A tyrosine on a strand of a cytochrome P450 protein from Botryosphaeriaceae marks the site where a nanobody's CDR1 and CDR3 both meet their target. What does this surface ask of a binder? Every structure and every effect on binding described here is a computer prediction, with nothing measured.

The target sequence is: MKFSLSFTPVTLALVHHVTAAAIKPRADGFKLYAYGHDLSEGLDVFLADGVAYAGKQAPSNASSVSNITLSTADSESGTWTVTTDSGDTFNWGIASSGSALETVGVANSSSSMNTTGFGLYGAWAYHLSDAGEIEMNYRAVSTGVDDLYVIKWAPSATVDDSALLINLRTASPVPITDKNKNRNRH

The starting nanobody is: EVQVVESGGGLVQPGGSLRLSCAASGFSLSSSELIIGWYRQAPGNQHERVAIITNGGLTRYPDSVKGRFTISRDNAKNTGYLQMNSLKSEDTAVYYCATLMLRGGGLSDGYWGQGTQVTVSS

Folding the sequences together gives this model.
């Protein structure tokens, strides 16, 4: 009893109860889908020119577009391998440029990215910071095209009107009715 | 009766080692997707998380103990561990094991032990 009073929760956000019974982390591949109450429905996560997008269509300016499959390369470091349609492999990463909205995508030799700390809690994708905080700071930034967003990461969890709060999940979308659509917009 | 119990504390000289255990009873570490954290508090100091291990085995440590402390879990024995090497006098504290769950975008308390004293003194 006395010990629970010695520890205070840091930041409380809207509470969501997450059940983990449906998730079995394995070396087998998984997909990611973007969900948010401001999105019309859950959206597939894919790569265009090494950058993660969520949407139903490719960005028109992209030179390379690929569906992706992710797998846990090392569970102790939290390293995810991304496999493209061509069979090429990369590490999933979050840029470390000091920006308020960091690029999410794949690491290559010319980019400064954090490629460790990724994991799944149930169906939910999280990042474990170096300080030991579980973070879900993914954002969707509109491209100006319906149902097409670039995925970003907000290191300080700050709110930007142009960057929608989303979560990345391994559970694929189910069809959304008009009734469910109104709930998601709240 | 649901609880966690720490053990393995004691008196040790600088440079020594200790292994702490966190035995869970009345619930399952693996089936509940619980995260294990080790915390410490010395008199007059703030609480400090010194290790965390997720249900998937991902670990993190603050700089003050990184490279010296190792958290692990054995789900078959329903037990978490903290291996503490190269101990220093500033590691003297009561060490607590906690089970944690992800809730509302952050960790929240599950079950806490009563603590085990670690004293590093020449």

Numbering runs sequentially along each chain, without an antibody scheme. The target's tyrosine is Tyr121, and the binder's Ile35 and Leu102 initially rest against it. In CDR2, Thr54 hydrogen-bonds to target Tyr126, while Arg60 reaches the loop around target Asp130. Each design modifies the best design so far, and all substitutions are in the binder.

What happens with p.Arg60Met in CDR2? The design is inferior to the start by the score. Arginine forms a salt bridge with target Asp130 and hydrogen-bonds to the backbone of Leu128 and Ser129. Methionine is long but can do neither, which may explain why it yields no reliable pose.

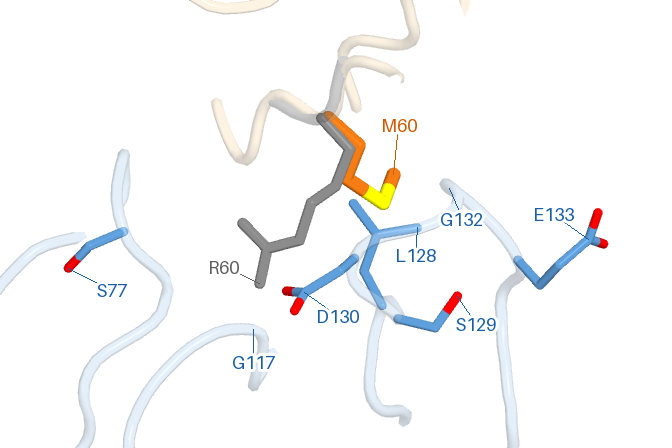
The p.Arg60Met substitution is laid onto the earlier pose, with the old side chain gray, the new one orange and target residues including Leu128, Ser129 and Asp130 blue. Here and below, any dashes link polar atoms that lie close in one sampled model; some don't hold up in repeat predictions, and the text doesn't count them.

How does p.Asn55Trp, also in CDR2, fare? It too is inferior by the score. Asn55 only grazes target Leu120 and Tyr121, and with tryptophan the binder cannot be placed with confidence. A light contact does not necessarily mean there is room for a bulky ring.

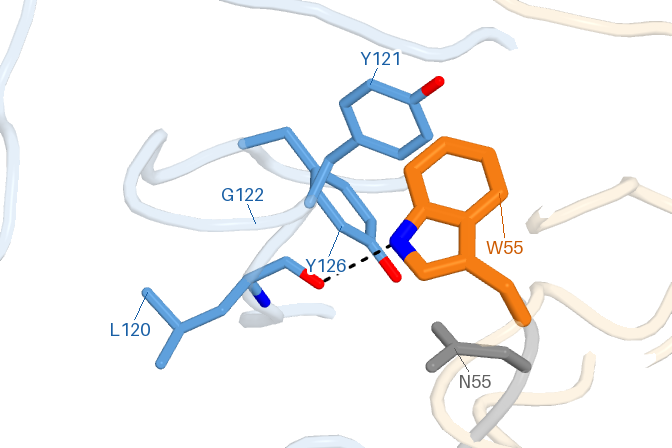
The p.Asn55Trp substitution appears beside target Leu120, Tyr121 and Tyr126.

Does p.Gly104Leu in CDR3 make a difference? By the score it is about level, so the start stays. Glycine brushes target Val15, whereas leucine lies against Trp124 in a shifted pose. The added hydrophobic contact brings no evident benefit.

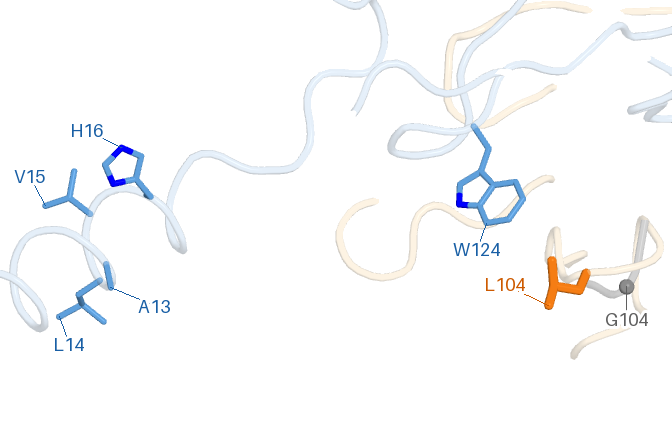
The p.Gly104Leu substitution is shown with target Val15 and Trp124.

What about p.Leu102Ile, an exchange of isomers in CDR3? This design is far superior by the score and becomes the best design so far. Leucine contacts target Tyr121, Ile134 and Met136, and its backbone hydrogen-bonds to Tyr121. Isoleucine gives up that bond and Met136 but reaches Tyr126, and the pose shifts so that binder Thr59 and target Glu76 share a backbone hydrogen bond. Branching nearer the backbone may fit the two tyrosines better.

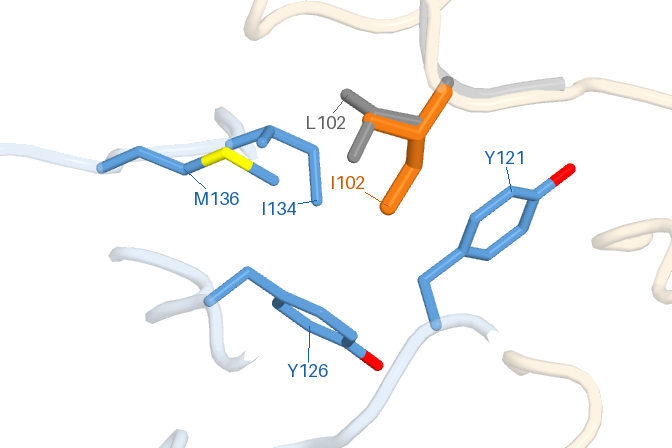
The p.Leu102Ile substitution is shown in the new pose among target Tyr121, Tyr126, Ile134 and Met136.

With Ile102 carried forward, what follows from p.Gly57Arg/p.Tyr61Trp in CDR2? The pair is inferior by the score. Like the residues they replace, both stay marginal, near target Glu76 and Asp130 respectively. The binder moves, gaining contacts around target Ala131, Gly132 and Ile134 but losing hydrogen bonds to Ser75, Glu76 and Tyr121. That trade may be the cost, though neither substitution can be singled out.

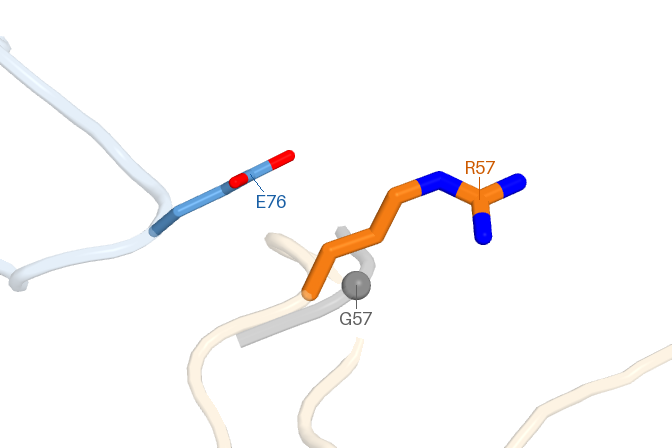
The p.Gly57Arg substitution is shown in the new pose near target Glu76.

Where does p.Thr54Tyr, which keeps a hydroxyl in CDR2, rank? It is far inferior by the score. Threonine hydrogen-bonds to target Tyr126, while the tyrosine design has no dependable pose. Its ring carries the hydroxyl much farther out, probably overshooting the partner and crowding the strand.

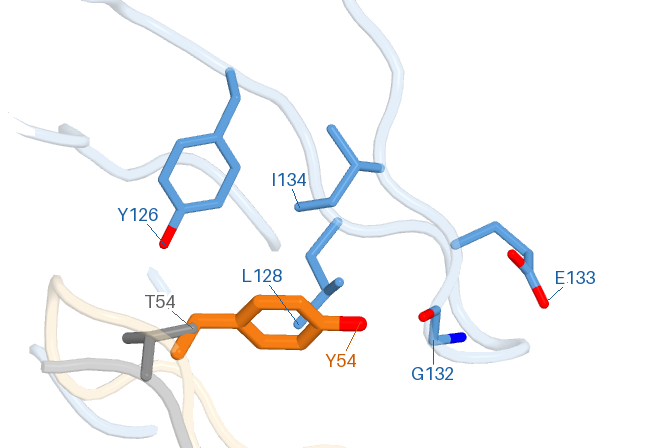
The p.Thr54Tyr substitution is overlaid on the earlier pose beside target Tyr126, Leu128 and Ile134.

What does p.Arg60Pro do? The score puts it far below the best design so far. Proline cannot supply arginine's bonds to target Leu128, Ser129 and Asp130, and no trustworthy pose emerges. Its ring also restricts the backbone, which could distort CDR2.

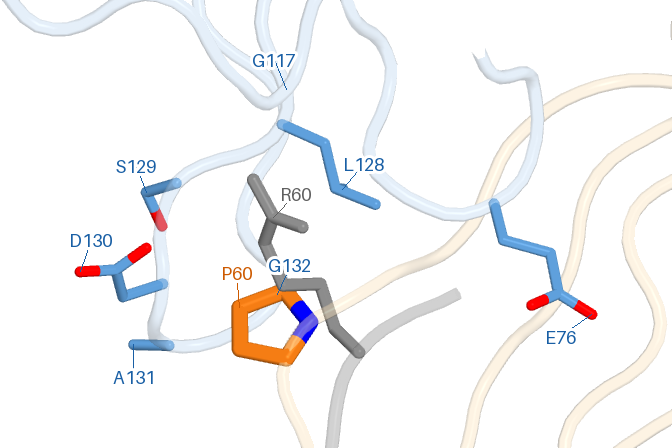
The p.Arg60Pro substitution is overlaid on the earlier pose near target Leu128, Ser129 and Asp130.

How does CDR2 respond to p.Gly56Leu? The result is inferior by the score. Glycine skims target Ser75, whereas leucine settles against Leu120, but the pose shifts and binder Thr59 loses its backbone bond with target Glu76. The new packing apparently fails to repay the displacement.

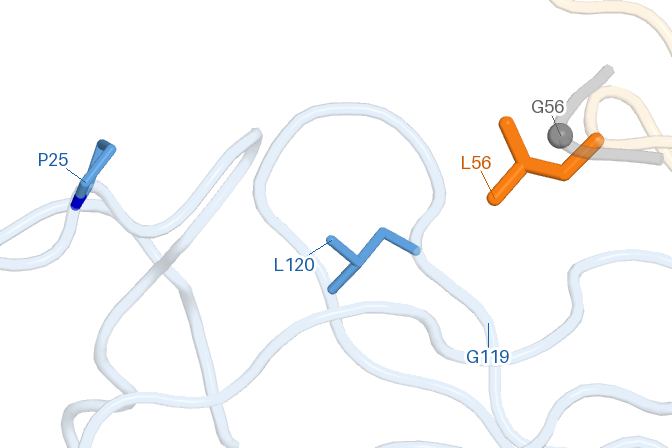
The p.Gly56Leu substitution appears with target Pro25, Gly119 and Leu120.

And what of p.Glu33Tyr in CDR1? By the score it is far inferior. Glu33 lies against target Tyr121, bonds to it through its own backbone, and hydrogen-bonds to the backbone of Gly122. Tyrosine leaves the pose uncertain, plausibly because a rigid ring cannot replace a flexible carboxylate accepting that last bond.

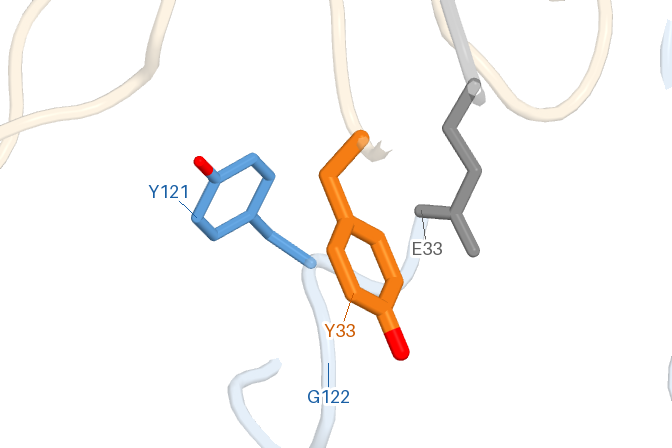
The p.Glu33Tyr substitution is shown next to target Tyr121 and Gly122.

What comes of changing CDR2 and CDR3 together with p.Gly57Ile/p.Ile102Asp? This design is far inferior by the score, and its placement is unresolved. Gly57 hardly meets the target, but Ile102 sits among target Tyr121, Tyr126 and Ile134. Burying a charge there is the likelier problem, although the pair does not isolate it.

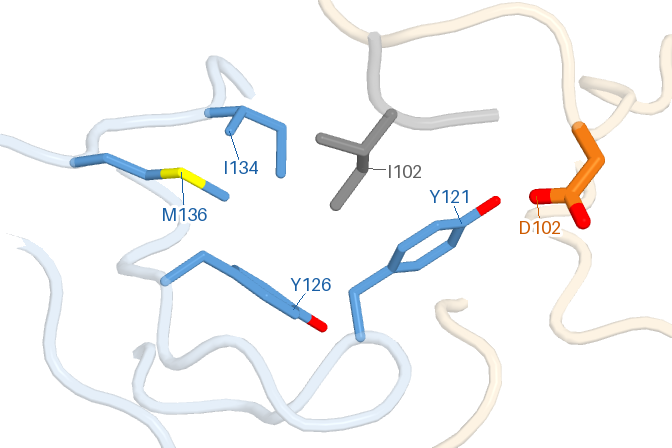
The p.Ile102Asp substitution is overlaid on the earlier pose among target Tyr121, Tyr126 and Ile134.

How does p.Arg60His compare? It roughly ties by the score, so arginine stays. Histidine lacks the salt bridge, yet still lies against target Leu128 and hydrogen-bonds to the backbone, now at Asp130 and Gly132. The shifted pose also costs binder Glu33 its bond to target Tyr121. The tie suggests that packing and backbone bonding at position 60 matter more than charge.

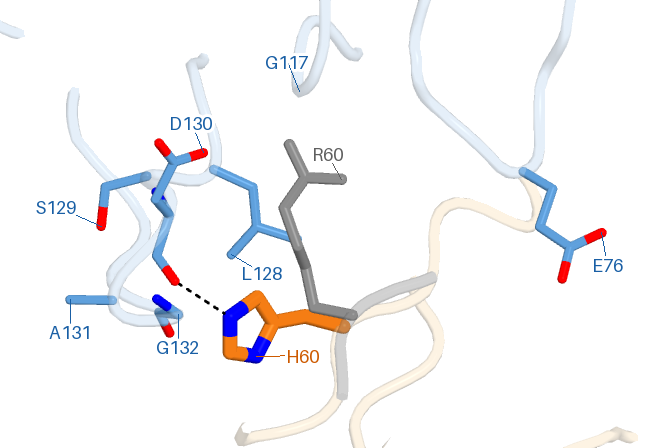
The p.Arg60His substitution appears with target Leu128, Asp130, Ala131 and Gly132.

What is the effect of p.Ile102Met/p.Leu107Tyr in CDR3? The pair proves far inferior by the score. Both original residues touch target Ile134, with Ile102 also against Tyr121 and Tyr126, and their replacements give no convincing pose. Shape may matter here as well as hydrophobicity, but the two effects cannot be separated.

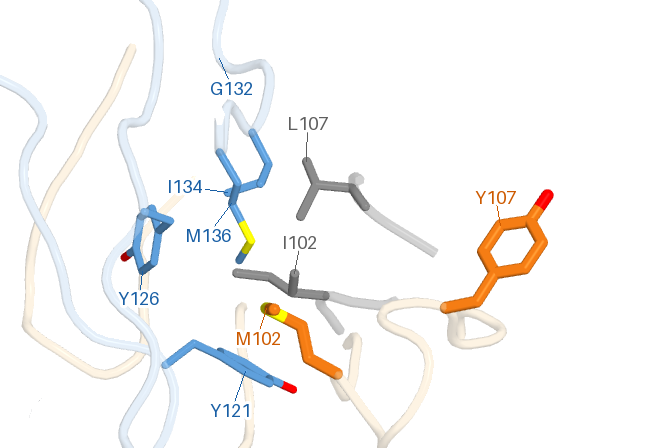
The p.Ile102Met/p.Leu107Tyr pair is overlaid on the earlier pose with target Tyr121, Tyr126 and Ile134.

Where does p.Ile52Leu/p.Gly56Leu in CDR2 land? It is inferior by the score. Two faint contacts become closer, with Leu52 against target Leu128, and Leu56 against Leu120 while its backbone bonds to Ser75. However, the binder shifts, losing the Glu33 bond to target Tyr121 and the Arg60 salt bridge to target Asp130. As with Leu56 alone, local gains come with losses elsewhere.

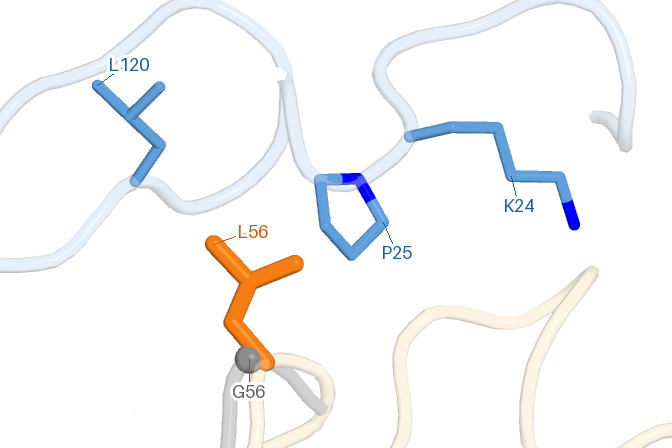
The p.Gly56Leu substitution is shown in the new pose with target Lys24, Pro25 and Leu120.

What do two asparagines, p.Arg60Asn/p.Leu107Asn, bring? The score rates the design inferior. Asn60 bonds to the backbone of target Asp130 but no longer reaches Leu128, and Asn107 gives up leucine's hold on Ile134. The shifted binder gains some contacts but loses backbone bonds with target Ser75 and Glu76, and its Ile102 leaves target Tyr126. Reduced hydrophobic packing is a possible cause, from either substitution or both.

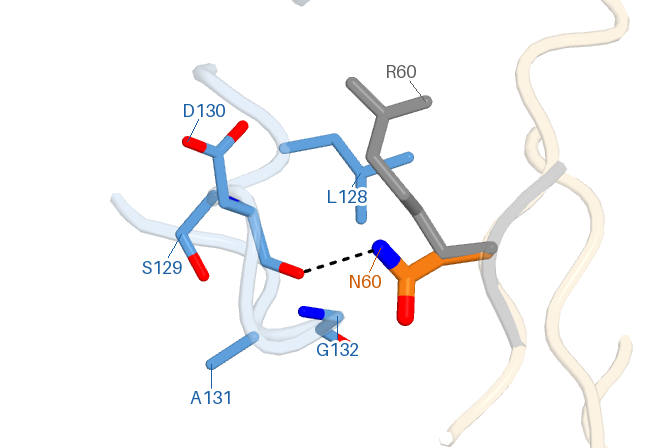
The p.Arg60Asn substitution is shown in the new pose near target Leu128, Asp130 and Gly132.

Does p.Asp109Ile in CDR3 change the ranking? The design is essentially equal by the score and is not kept. Although the pose moves, neither residue holds a lasting contact with the target, which may be why such different chemistry is tolerated.

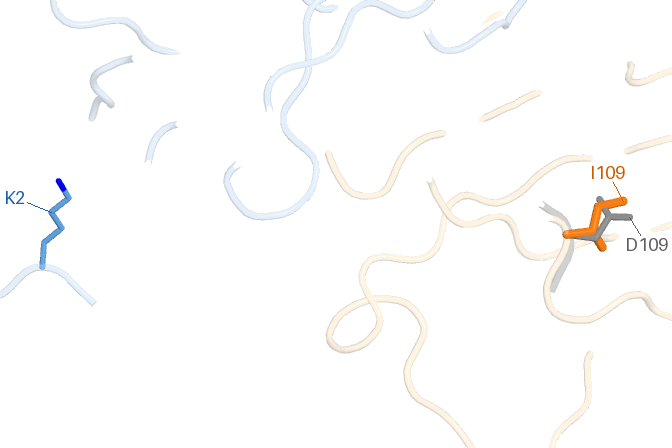
The p.Asp109Ile substitution is drawn with target Lys2.

How about p.Ile102Phe/p.Asp109Leu? It comes out far inferior by the score. Phenylalanine keeps target Tyr121 and adds Met136 but misses Tyr126 and Ile134. In the altered pose, binder Ile35 picks up target Ile134, while the bond to Glu76 disappears. Position 109 still has no stable contact, so suspicion falls on the ring at 102, without proof.

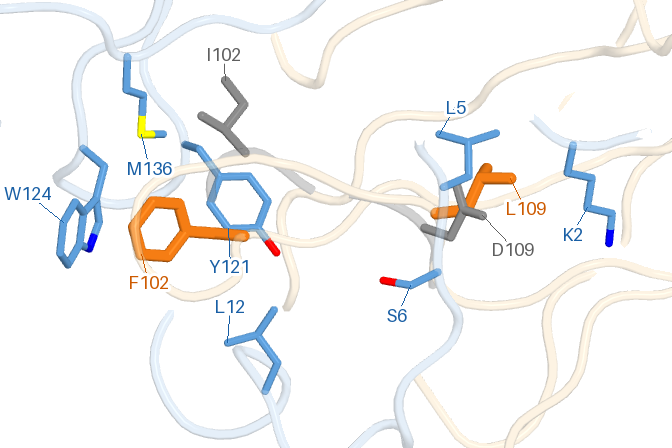
The p.Ile102Phe/p.Asp109Leu pair is shown in the new pose with target residues including Tyr121, Trp124 and Met136.

What happens with p.Gly56Asn in CDR2? The design is superior by the score and becomes the best design so far. Where glycine only skims target Ser75, asparagine nestles against Gly119, Leu120 and Tyr126, hydrogen-bonding to Tyr126 and the Leu120 backbone. Binder Asn55 now engages target Leu120 and Tyr121, and binder Leu58 trades target Ser77 for Gly78. The amide seems to satisfy polar groups that the similarly sized leucine cannot.

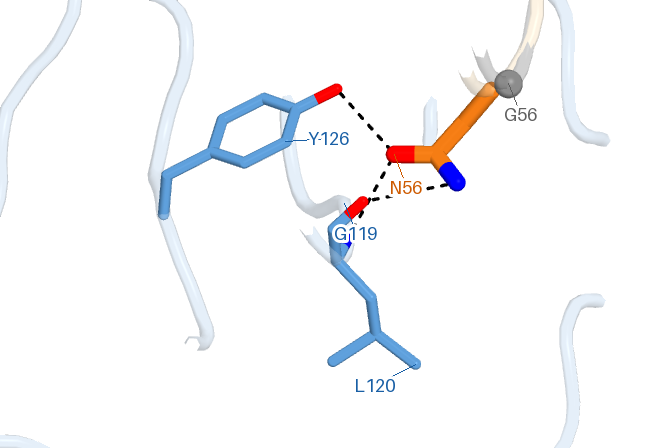
The p.Gly56Asn substitution is shown in the new pose beside target Gly119, Leu120 and Tyr126.

With Asn56 retained, what does p.Leu100Phe/p.Gly106Lys do in CDR3? It is superior by the score, and both substitutions are kept. Leu100 has no stable contact and Gly106 grazes target Ile134, while Phe100 and Lys106 merely brush Tyr121 and Met136 respectively. Binder Arg49 gains contacts with target Ala131 and Gly132, and binder Asn55 bonds to target Tyr126. Bonds to target Gly122 and Ser75 are lost, as is binder Ile102's contact with Ile134. These contacts do not clearly explain the gain or assign it to either substitution.

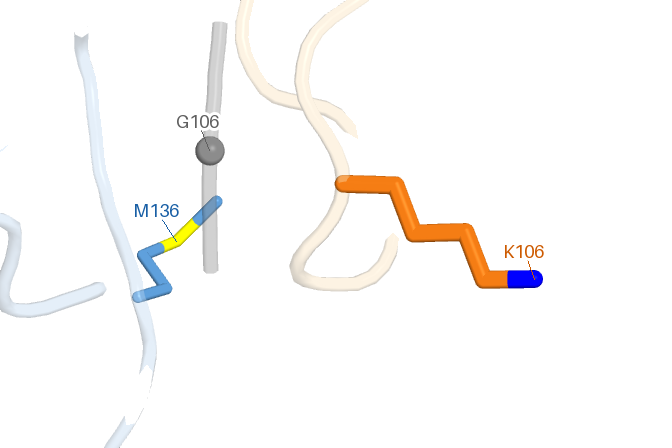
The p.Gly106Lys substitution is shown in the new pose near target Met136.

The best design overall carries p.Gly56Asn/p.Leu100Phe/p.Leu102Ile/p.Gly106Lys. It is far superior to the start by the score, and its interface is predicted with confidence.

Its sequence is: EVQVVESGGGLVQPGGSLRLSCAASGFSLSSSELIIGWYRQAPGNQHERVAIITNNGLTRYPDSVKGRFTISRDNAKNTGYLQMNSLKSEDTAVYYCATFMIRGGKLSDGYWGQGTQVTVSS

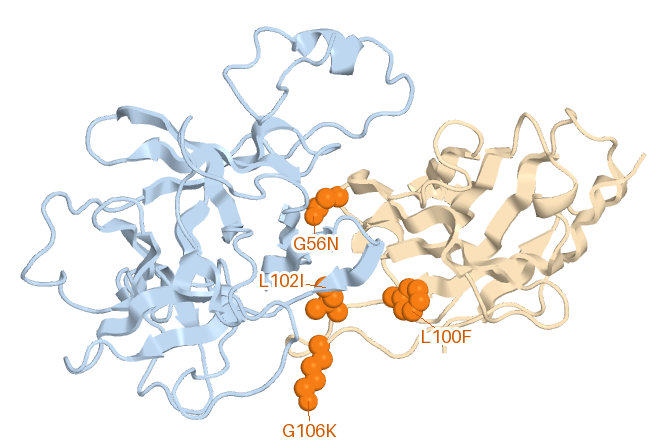
The final complex shows the target in pale blue and the binder in pale orange, with side chains that differ from the start as orange spheres.

What, then, does this target want? The predictions favor hydrophobic cover of the appropriate shape over its Tyr121, Trp124, Tyr126, Ile134 and Met136. Isoleucine at binder position 102 is central, supported by Ile35, Ile52, Met101 and Leu107. They also favor small polar side chains in CDR2, where Thr54, Asn55 and Asn56 bond to target Tyr126 and the asparagines reach the Leu120 backbone. Binder Glu33 suits the spot beside target Tyr121, and framework Arg49 pairs with target Glu133. Position 60 does best with arginine or histidine, which both touch target Leu128 and bond to nearby backbone. Phe100 and Lys106 are supported only as a pair.

The predictions disfavor large aromatics at binder positions 33, 54 and 55, leucine at 56, and methionine or proline at 60. Designs with aspartate, methionine or phenylalanine at 102 also fare badly, though each carries a second substitution. An added contact is expected to help binding most when it leaves the surrounding hydrogen bonds in place.